The surface this binder covers is mostly helical, with a few loop residues alongside, and it mixes small and hydrophobic side chains with charged ones. It belongs to an anti-sigma factor antagonist from unclassified Candidatus Omnitrophota, and the sequence may represent one domain of that protein. The binder is a nanobody of 113 residues.

Target: MKIRQSDINGIKVLDVEGDVNMDNSQELRAVLKQLVKDGVKKLLVDLSGSNYIDSSCLATFIEMRKKMNEIDGNIYISSVSGKVKGIFEVSKVDTLFKIFSSKKEALEQI

Starting nanobody: QVQLQESGGGLVQAGGSLRLSCAASGNTISDYSIGWYRQAPGKEREFVAAIFSDGFILYADSVKGRFTISRDNAKNTVYLQMNSLKPEDTAVYYCASDLYDYWGQGTQVTVSS

Backbone model:
């Protein structure tokens, strides 16, 4: 798993490449915790580079949603497709997040 | 800082039930997201279930319909009710606050065939 960070129009963007599971979700979690500590108010996580996530990744997103809300910030998700989309829907996690079809669409609407 | 203690493990026959407890001290458990994890010998630790501070609940696919996580704020405790146990559920079960920051010492669950 590889994470790339960028800042676009006041939005912190994380590009996640590769599958996310229990073995590497703590790396993602550490990045997200630091962004909350840094006061990031608009965070977009793009999953276009990921073909699979597991329950540990979903748990990480839900925890970070809570932490972002505590600082009056927001976490958004983009490019959820294929198997990853099914995982979100079966778990009902898709009801907790604003999910965009693409990074471009997300950046235009946030 | 929350401190966690697991209990309720033991030996049970396949098809049986156990209830694990994750008792918190120092802080109010409802302020934290609490997760259950398990590790079988020679395998990597895996996620089992979590209850989040806002009450949202998430299960791993392998335990959906058999395990139930709950929180009792009066007892400052999170429970994992494990029904229809299978030998493949044999593991050390850990609870963790804020999903990986602080771990208990674990409780052994052994399911005999």
């Amino acid at each position: 798993m590889k994470i790339r960070q960028s800042d676009i129009n006041g939005i912190k963007v994380l590009d996640v490449e590769g599958d996310v599971n229990m073995d590497n979700s703590q790396e993602l979690r550490a990045v997200l915790k630091q962004l909350v500590k840094d006061g990031v108010k608009k965070l977009l996580v793009d999953l276009s580079g990921s073909n699979y996530i597991d329950s540990s990744c979903l748990a990480t997103f839900i925890e970070m949603r809570k932490k972002m809300n505590e600082i009056d910030g927001n976490i958004y998700i983009s490019s959820v497709s294929g198997k990853v989309k099914g995982i979100f829907e079966v778990s009902k996690v898709d009801t907790l997040f604003k999910i965009f079809s693409s990074k471009k669409e997300a950046l235009e609407q946030i | 800082q929350v401190q966690l203690q697991e209990s309720g493990g033991g030996l049970v026959q396949a098809g049986g039930s156990l209830r694990l407890s994750c008792a918190a001290s120092g802080n109010t458990i409802s302020d934290y997201s609490i997760g259950w994890y398990r590790q079988a010998p020679g395998k990597e630790r895996e996620f089992v279930a979590a209850i989040f501070s806002d009450g949202f609940i998430l299960y791993a696919d392998s335990v959906k319909g058999r395990f139930t996580i709950s929180r009792d704020n009066a007892k400052n405790t999170v429970y994992l009710q494990m029904n229809s146990l299978k030998p493949e559920d044999t593991a050390v079960y850990y609870c963790a606050s804020d999903l990986y920051d602080y771990w208990g010492q674990g409780t052994q669950v052994t399911v005999s065939s």

Residues are numbered sequentially along each chain, not by an antibody scheme. All structures, and all verdicts on whether binding rises, falls or holds, come from computation rather than measurement. Each trial makes one or more swaps in the working design, the best nanobody so far, and is compared with it.

What do L99K+D101E, both in CDR3, do to the starting nanobody?

Result: The pair is predicted to impair binding. It replaces a hydrophobic side chain with a positive one and lengthens an acidic one. Neither version of the nanobody has a reliable placement on the target, so contacts offer no explanation.

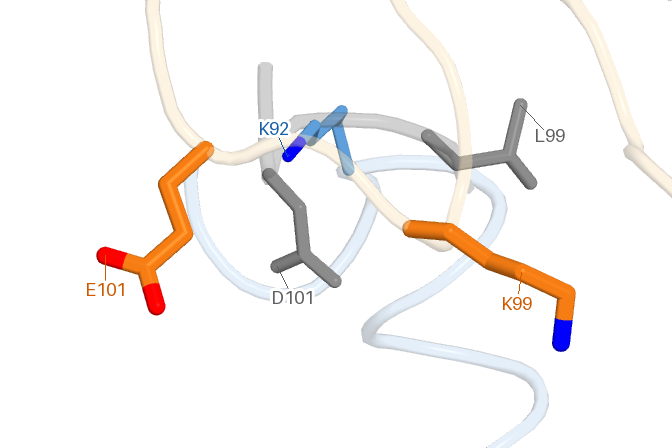
The L99K+D101E swaps near target Lys92, with old side chains gray, new ones orange and target residues blue, as in all the close-ups. These views use one predicted model apiece and draw its polar contacts as dashes; the text counts only contacts that most of the models share.

How does F56Y, which adds a hydroxyl to an aromatic ring in CDR2, fare?

Result: It scores below the starting design. The binding position remains uncertain, so there is no telling what the hydroxyl meets.

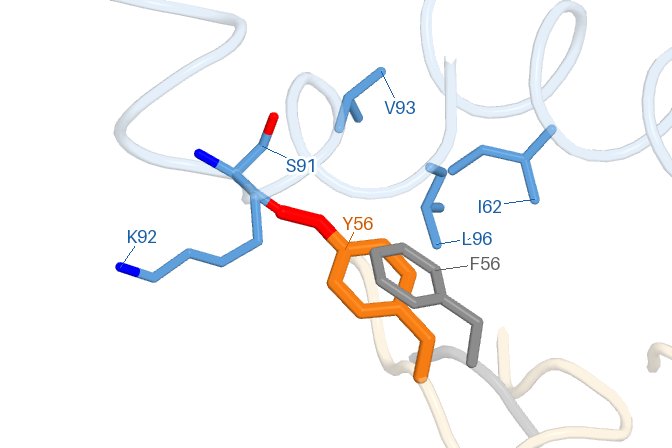
F56Y with target Ile62, Ser91, Lys92, Val93 and Leu96.

What if F56V puts a small, branched side chain there?

Result: Valine comes out behind in the prediction. Removing the ring does not settle the nanobody into a dependable pose.

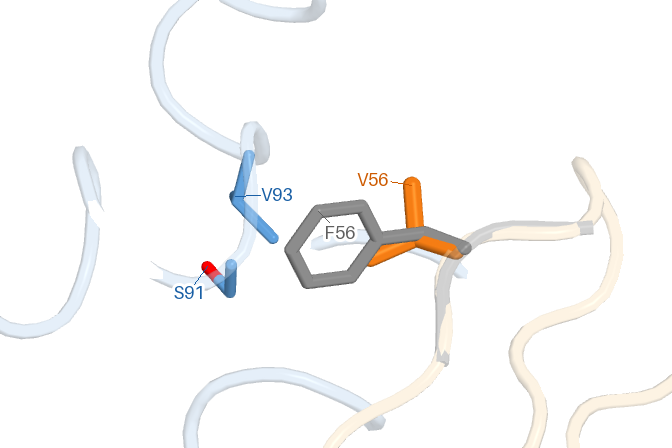
F56V with target Ser91 and Val93.

And F56I, one carbon larger than valine?

Result: This swap is also predicted to be deleterious, again without trustworthy contacts to say why. The starting sequence remains the working design.

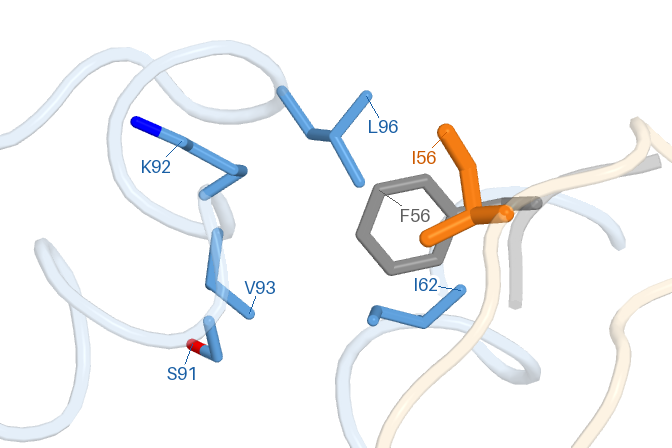
F56I with target Ile62, Ser91, Lys92, Val93 and Leu96.

What happens with D54E+Y100R, a longer acid in CDR2 and a positive charge in CDR3?

Result: The pair is predicted to be advantageous and is carried forward. A credible pose now appears, in which binder Glu54 forms a salt bridge with target Arg65. Binder Arg100 rests against target Arg29, although this brings like charges together. The salt bridge may help anchor the nanobody, but this trial cannot divide the credit between the swaps.

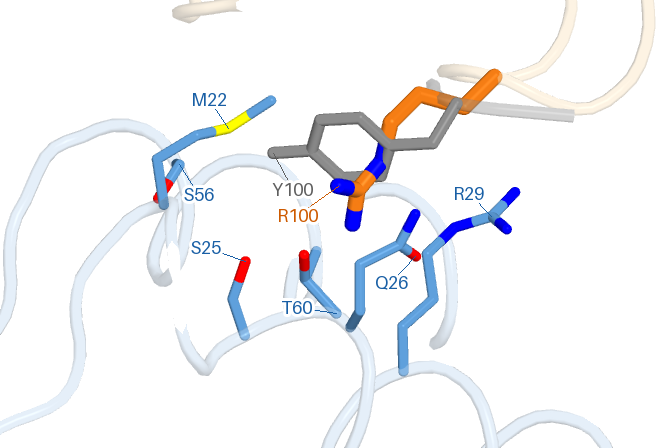
Y100R with target Met22, Ser25, Gln26, Arg29, Ser56 and Thr60.

What follows when L99A trims a CDR3 leucine to a methyl group?

Result: The prediction puts it behind the working design. Binder Leu99 packs against target Ala59 and Glu63, and its backbone hydrogen-bonds to target Arg29. With alanine the pose becomes uncertain, suggesting that this arrangement relies on the leucine's packing.

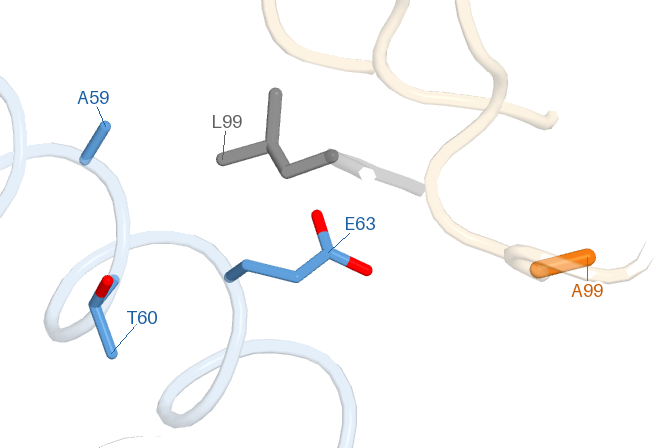
L99A with target Ala59, Thr60 and Glu63.

What does E54D do, restoring the original aspartate while keeping binder Arg100?

Result: It is predicted to impair binding. Glutamate reaches target Arg65, whereas aspartate, with the same charge on a shorter chain, leaves no well-defined pose. Reach probably matters here, and Y100R alone does not reproduce the pair's gain.

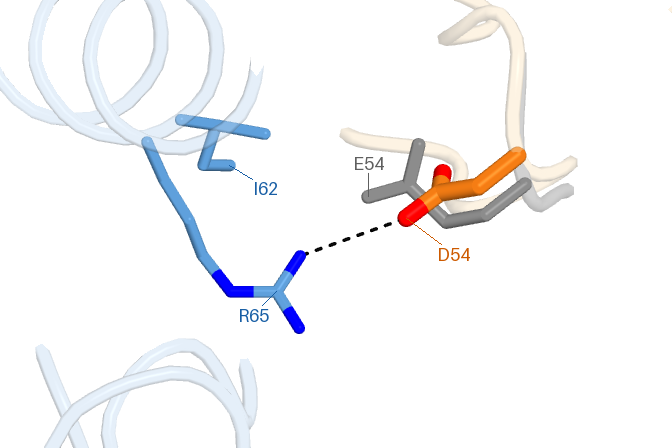
E54D with target Ile62 and Arg65.

How does F56Q, exchanging the CDR2 ring for a flexible amide, compare?

Result: It scores above the working design and takes its place. Binder Phe56 lies against target Ile62, Lys92, Val93 and Leu96. Glutamine keeps Lys92, Val93 and Leu96, and trades Ile62 for Ser91.

The whole pose also shifts. Binder Phe52 gains packing on target Ser55, Leu58 and Val93, and binder Glu44 no longer sits near the like-charged target Asp23. In exchange, binder Glu54 loses its bridge to target Arg65, and the two chains' Leu58 residues part. The benefit may lie in this reseating as much as in the glutamine itself. Tyrosine, valine and isoleucine were tried in a different background, so they are not direct comparisons.

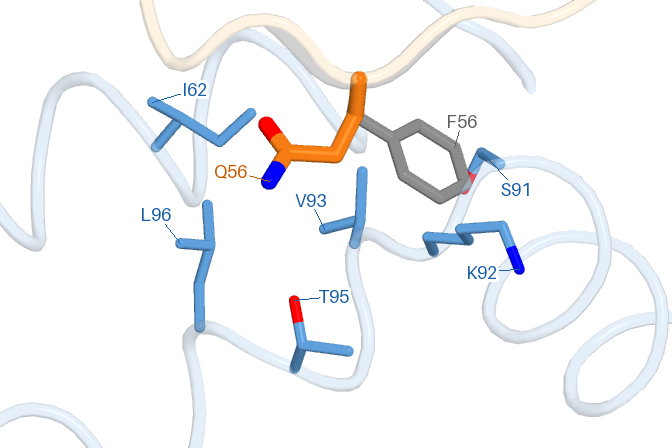
F56Q with target Ile62, Ser91, Lys92, Val93, Thr95 and Leu96.

What is the effect of S33A, which removes a hydroxyl in CDR1?

Result: It is predicted to be severely damaging. Binder Ser33 sits against target Ala59, and with alanine the nanobody cannot be placed reliably. That simple packing contact does not explain so large a loss.

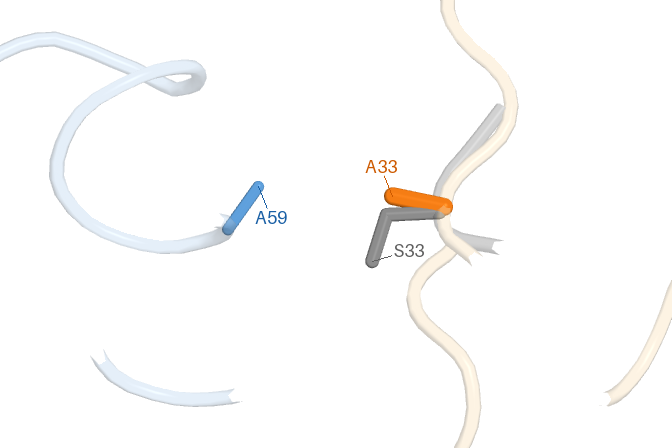
S33A with target Ala59.

How does D98Q, turning a CDR3 acid into a longer, neutral amide, fare?

Result: It comes out far behind in the prediction. Binder Asp98 packs on target Ser56 and Ala59, while the glutamine variant has no dependable pose. The longer side chain may be hard to accommodate with the loop as it now sits.

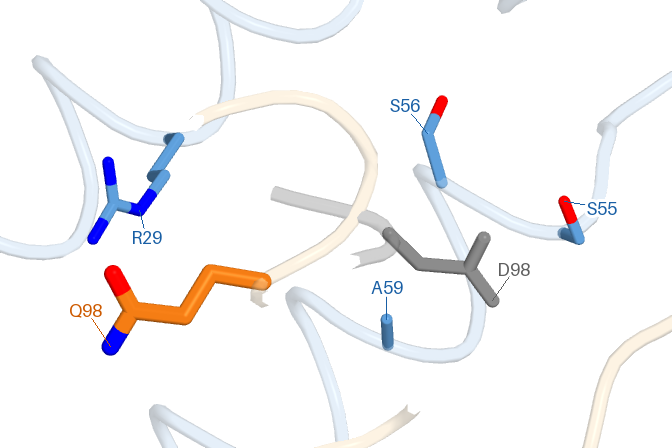
D98Q with target Arg29, Ser55, Ser56 and Ala59.

What about R100V, which makes a long, charged CDR3 residue short and hydrophobic?

Result: Predicted binding is greatly impaired. In the current pose, binder Arg100 lies against target Met22 and hydrogen-bonds to its backbone. Valine has neither that reach nor a side-chain hydrogen-bond donor, which may be why the pose becomes uncertain.

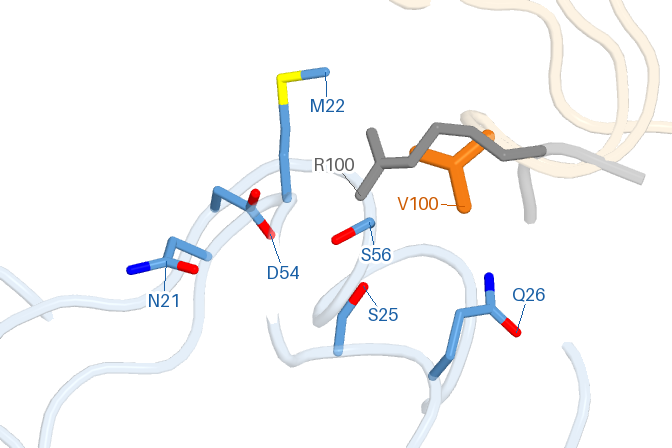
R100V with target Asn21, Met22, Ser25, Gln26, Asp54 and Ser56.

What does D101W do by placing a large ring next door in CDR3?

Result: Tryptophan scores far below the working design. Binder Asp101 forms a salt bridge with target Arg29, which an uncharged ring cannot make. No convincing pose remains, plausibly because of both the lost charge and the added bulk.

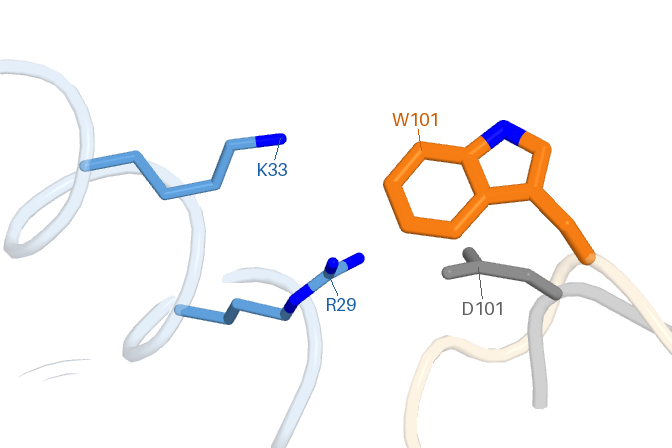
D101W with target Arg29 and Lys33.

How do D31E+S53V, in CDR1 and CDR2 respectively, turn out?

Result: Together they are predicted to be strongly deleterious, and the placement becomes unreliable. Binder Asp31 has no consistent target contact, while binder Ser53 hydrogen-bonds to target Lys66. Losing that hydroxyl is the more obvious suspect, but neither swap is tested alone.

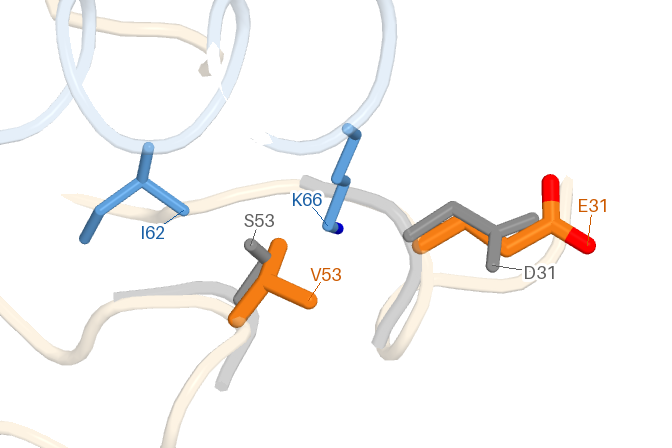
D31E+S53V with target Ile62 and Lys66.

What does L99A do now that the working design carries Gln56?

Result: This time it is predicted to be beneficial, and it is kept. Binder Leu99 packs on target Arg29, Ala59 and Glu63, with a backbone hydrogen bond to target Gln26. Alanine keeps that bond and the Arg29 contact while releasing Ala59 and Glu63. Meanwhile binder Arg100 gains a salt bridge with target Asp54, though binder Asp98 comes near the like-charged target Glu63.

The smaller side chain may let CDR3 settle more favorably. Leucine's packing could also be more dispensable now that binder Phe52 has gained contacts, which would fit the opposite outcome before F56Q.

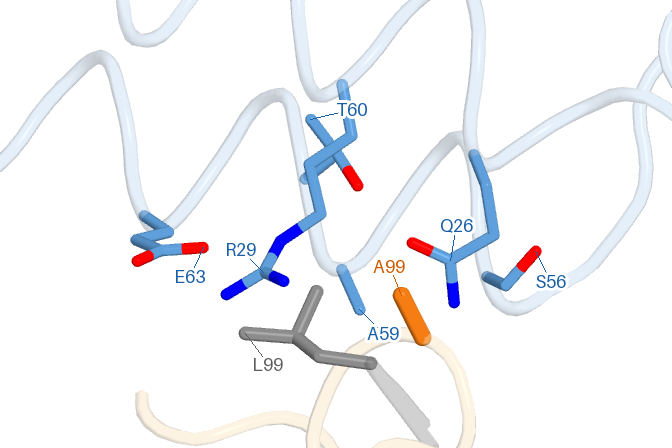
L99A with target Gln26, Arg29, Ser56, Ala59, Thr60 and Glu63.

What about S33T, which keeps the CDR1 hydroxyl and adds a methyl group?

Result: Threonine scores far below the working design. Binder Ser33 still rests on target Ala59, and the variant has no reliable placement. Since alanine was also very costly, this position may need both a hydroxyl and a small size, although the contacts do not show what the hydroxyl does.

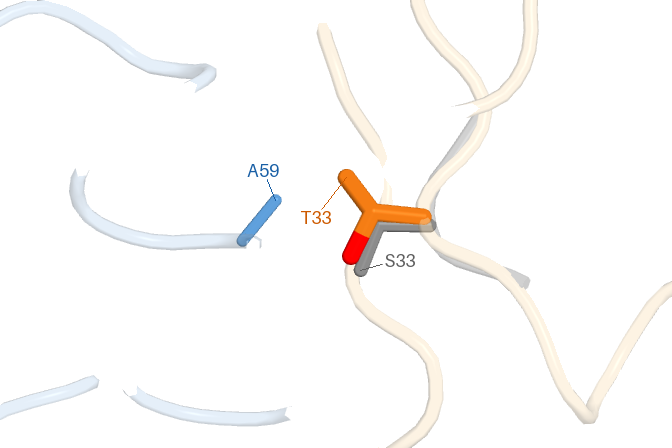
S33T with target Ala59.

How does D98Q behave with binder Ala99 beside it?

Result: It is predicted to be neutral, and the working design keeps Asp98. Glutamine removes the like-charge pairing with target Glu63, hydrogen-bonds to target Ser55 and packs on Ser55 and Ala59. These contacts look attractive but bring no clear gain. The smaller neighbor may leave room for a swap that was very costly beside leucine.

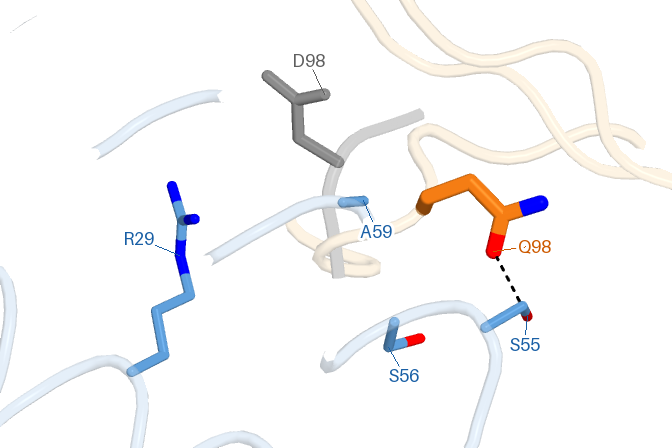
D98Q with target Arg29, Ser55, Ser56 and Ala59.

What happens when F52I replaces a CDR2 ring with a branched hydrophobic chain?

Result: The swap is predicted to be severely damaging. Binder Phe52 spreads across target Ser55, Leu58, Ala59, Ile62 and Val93, and with isoleucine the pose is no longer dependable. The smaller side chain probably cannot cover this patch as the broad, flat ring does.

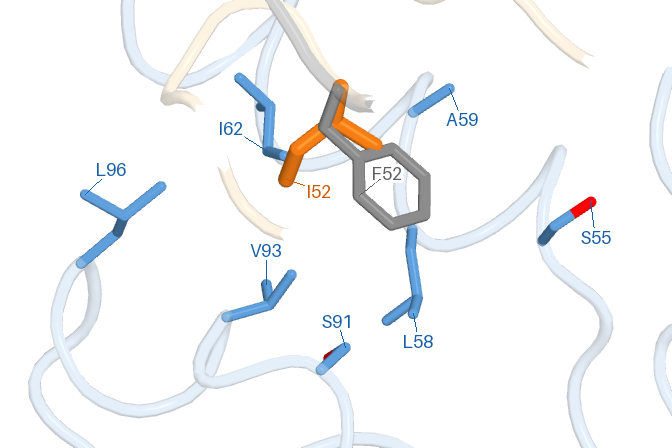
F52I with target Ser55, Leu58, Ala59, Ile62, Ser91, Val93 and Leu96.

How do S53N+D101M, an amide in CDR2 and an uncharged chain in CDR3, compare?

Result: The pair comes out far behind in the prediction, with an uncertain placement. Binder Ser53 now only grazes target Ile62 and Lys66, while binder Asp101 keeps its salt bridge with target Arg29. Methionine cannot form that bridge, a likely part of the loss, but asparagine may contribute too.

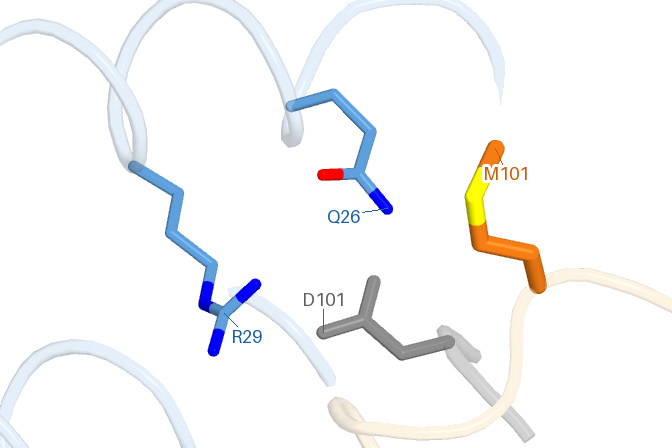
D101M with target Gln26 and Arg29.

What does D101F, a ring smaller than tryptophan's, do on its own?

Result: It is predicted to impair binding, though the nanobody keeps a credible pose. Phenylalanine packs on target Gln26 and Ser56, and binder Trp103 gains contact with target Met22. However, the salt bridge to target Arg29 disappears, as does the one between binder Arg100 and target Asp54. The new packing apparently does not make up for them.

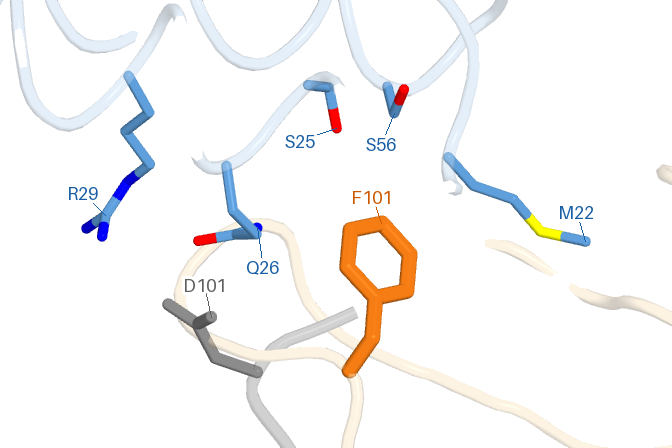
D101F with target Met22, Ser25, Gln26, Arg29 and Ser56.

The best design overall carries D54E+F56Q+L99A+Y100R. It scores far above the starting nanobody, and its predicted interface is moderately confident.

Final nanobody: QVQLQESGGGLVQAGGSLRLSCAASGNTISDYSIGWYRQAPGKEREFVAAIFSEGQILYADSVKGRFTISRDNAKNTVYLQMNSLKPEDTAVYYCASDARDYWGQGTQVTVSS

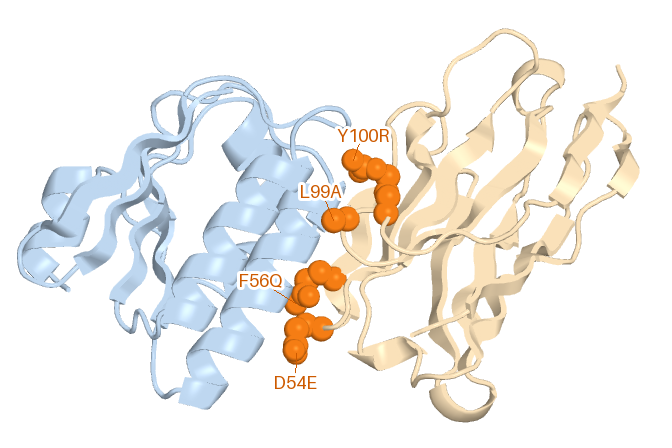
The final complex, with the target pale blue, the binder pale orange and the side chains that differ from the start as orange spheres.

Against this target, the predictions favor an aromatic ring at binder position 52, covering the largely hydrophobic patch around target Leu58, Ala59, Ile62 and Val93. They favor serine at position 33, against target Ala59, and glutamine at 56, along target Ser91, Lys92, Val93 and Leu96. The framework joins in, with binder Tyr37 touching target Met22 and hydrogen-bonding to Ser55, and binder Phe47 packing on Ser55, though neither was varied.

Around this packing, the predictions favor complementary charges with enough reach. Binder Glu54 pairs with target Lys66 in the final pose, and binder Asp101 with target Arg29. Binder Arg100 bridges to target Asp54 and hydrogen-bonds to target Ser25, Ser56 and the Met22 backbone. Once Gln56 is present, a small alanine is preferred at position 99, and beside it position 98 tolerates either aspartate or glutamine.

The swaps to avoid, on these predictions, are alanine or threonine at 33, isoleucine at 52, the shorter acid at 54, and hydrophobic replacements at 100 or 101. Serine is the safer choice at 53, though it was only replaced alongside other swaps. L99A and D98Q each gave different outcomes in different backgrounds, so a swap rejected once can be worth another trial after the pose or its neighbors change.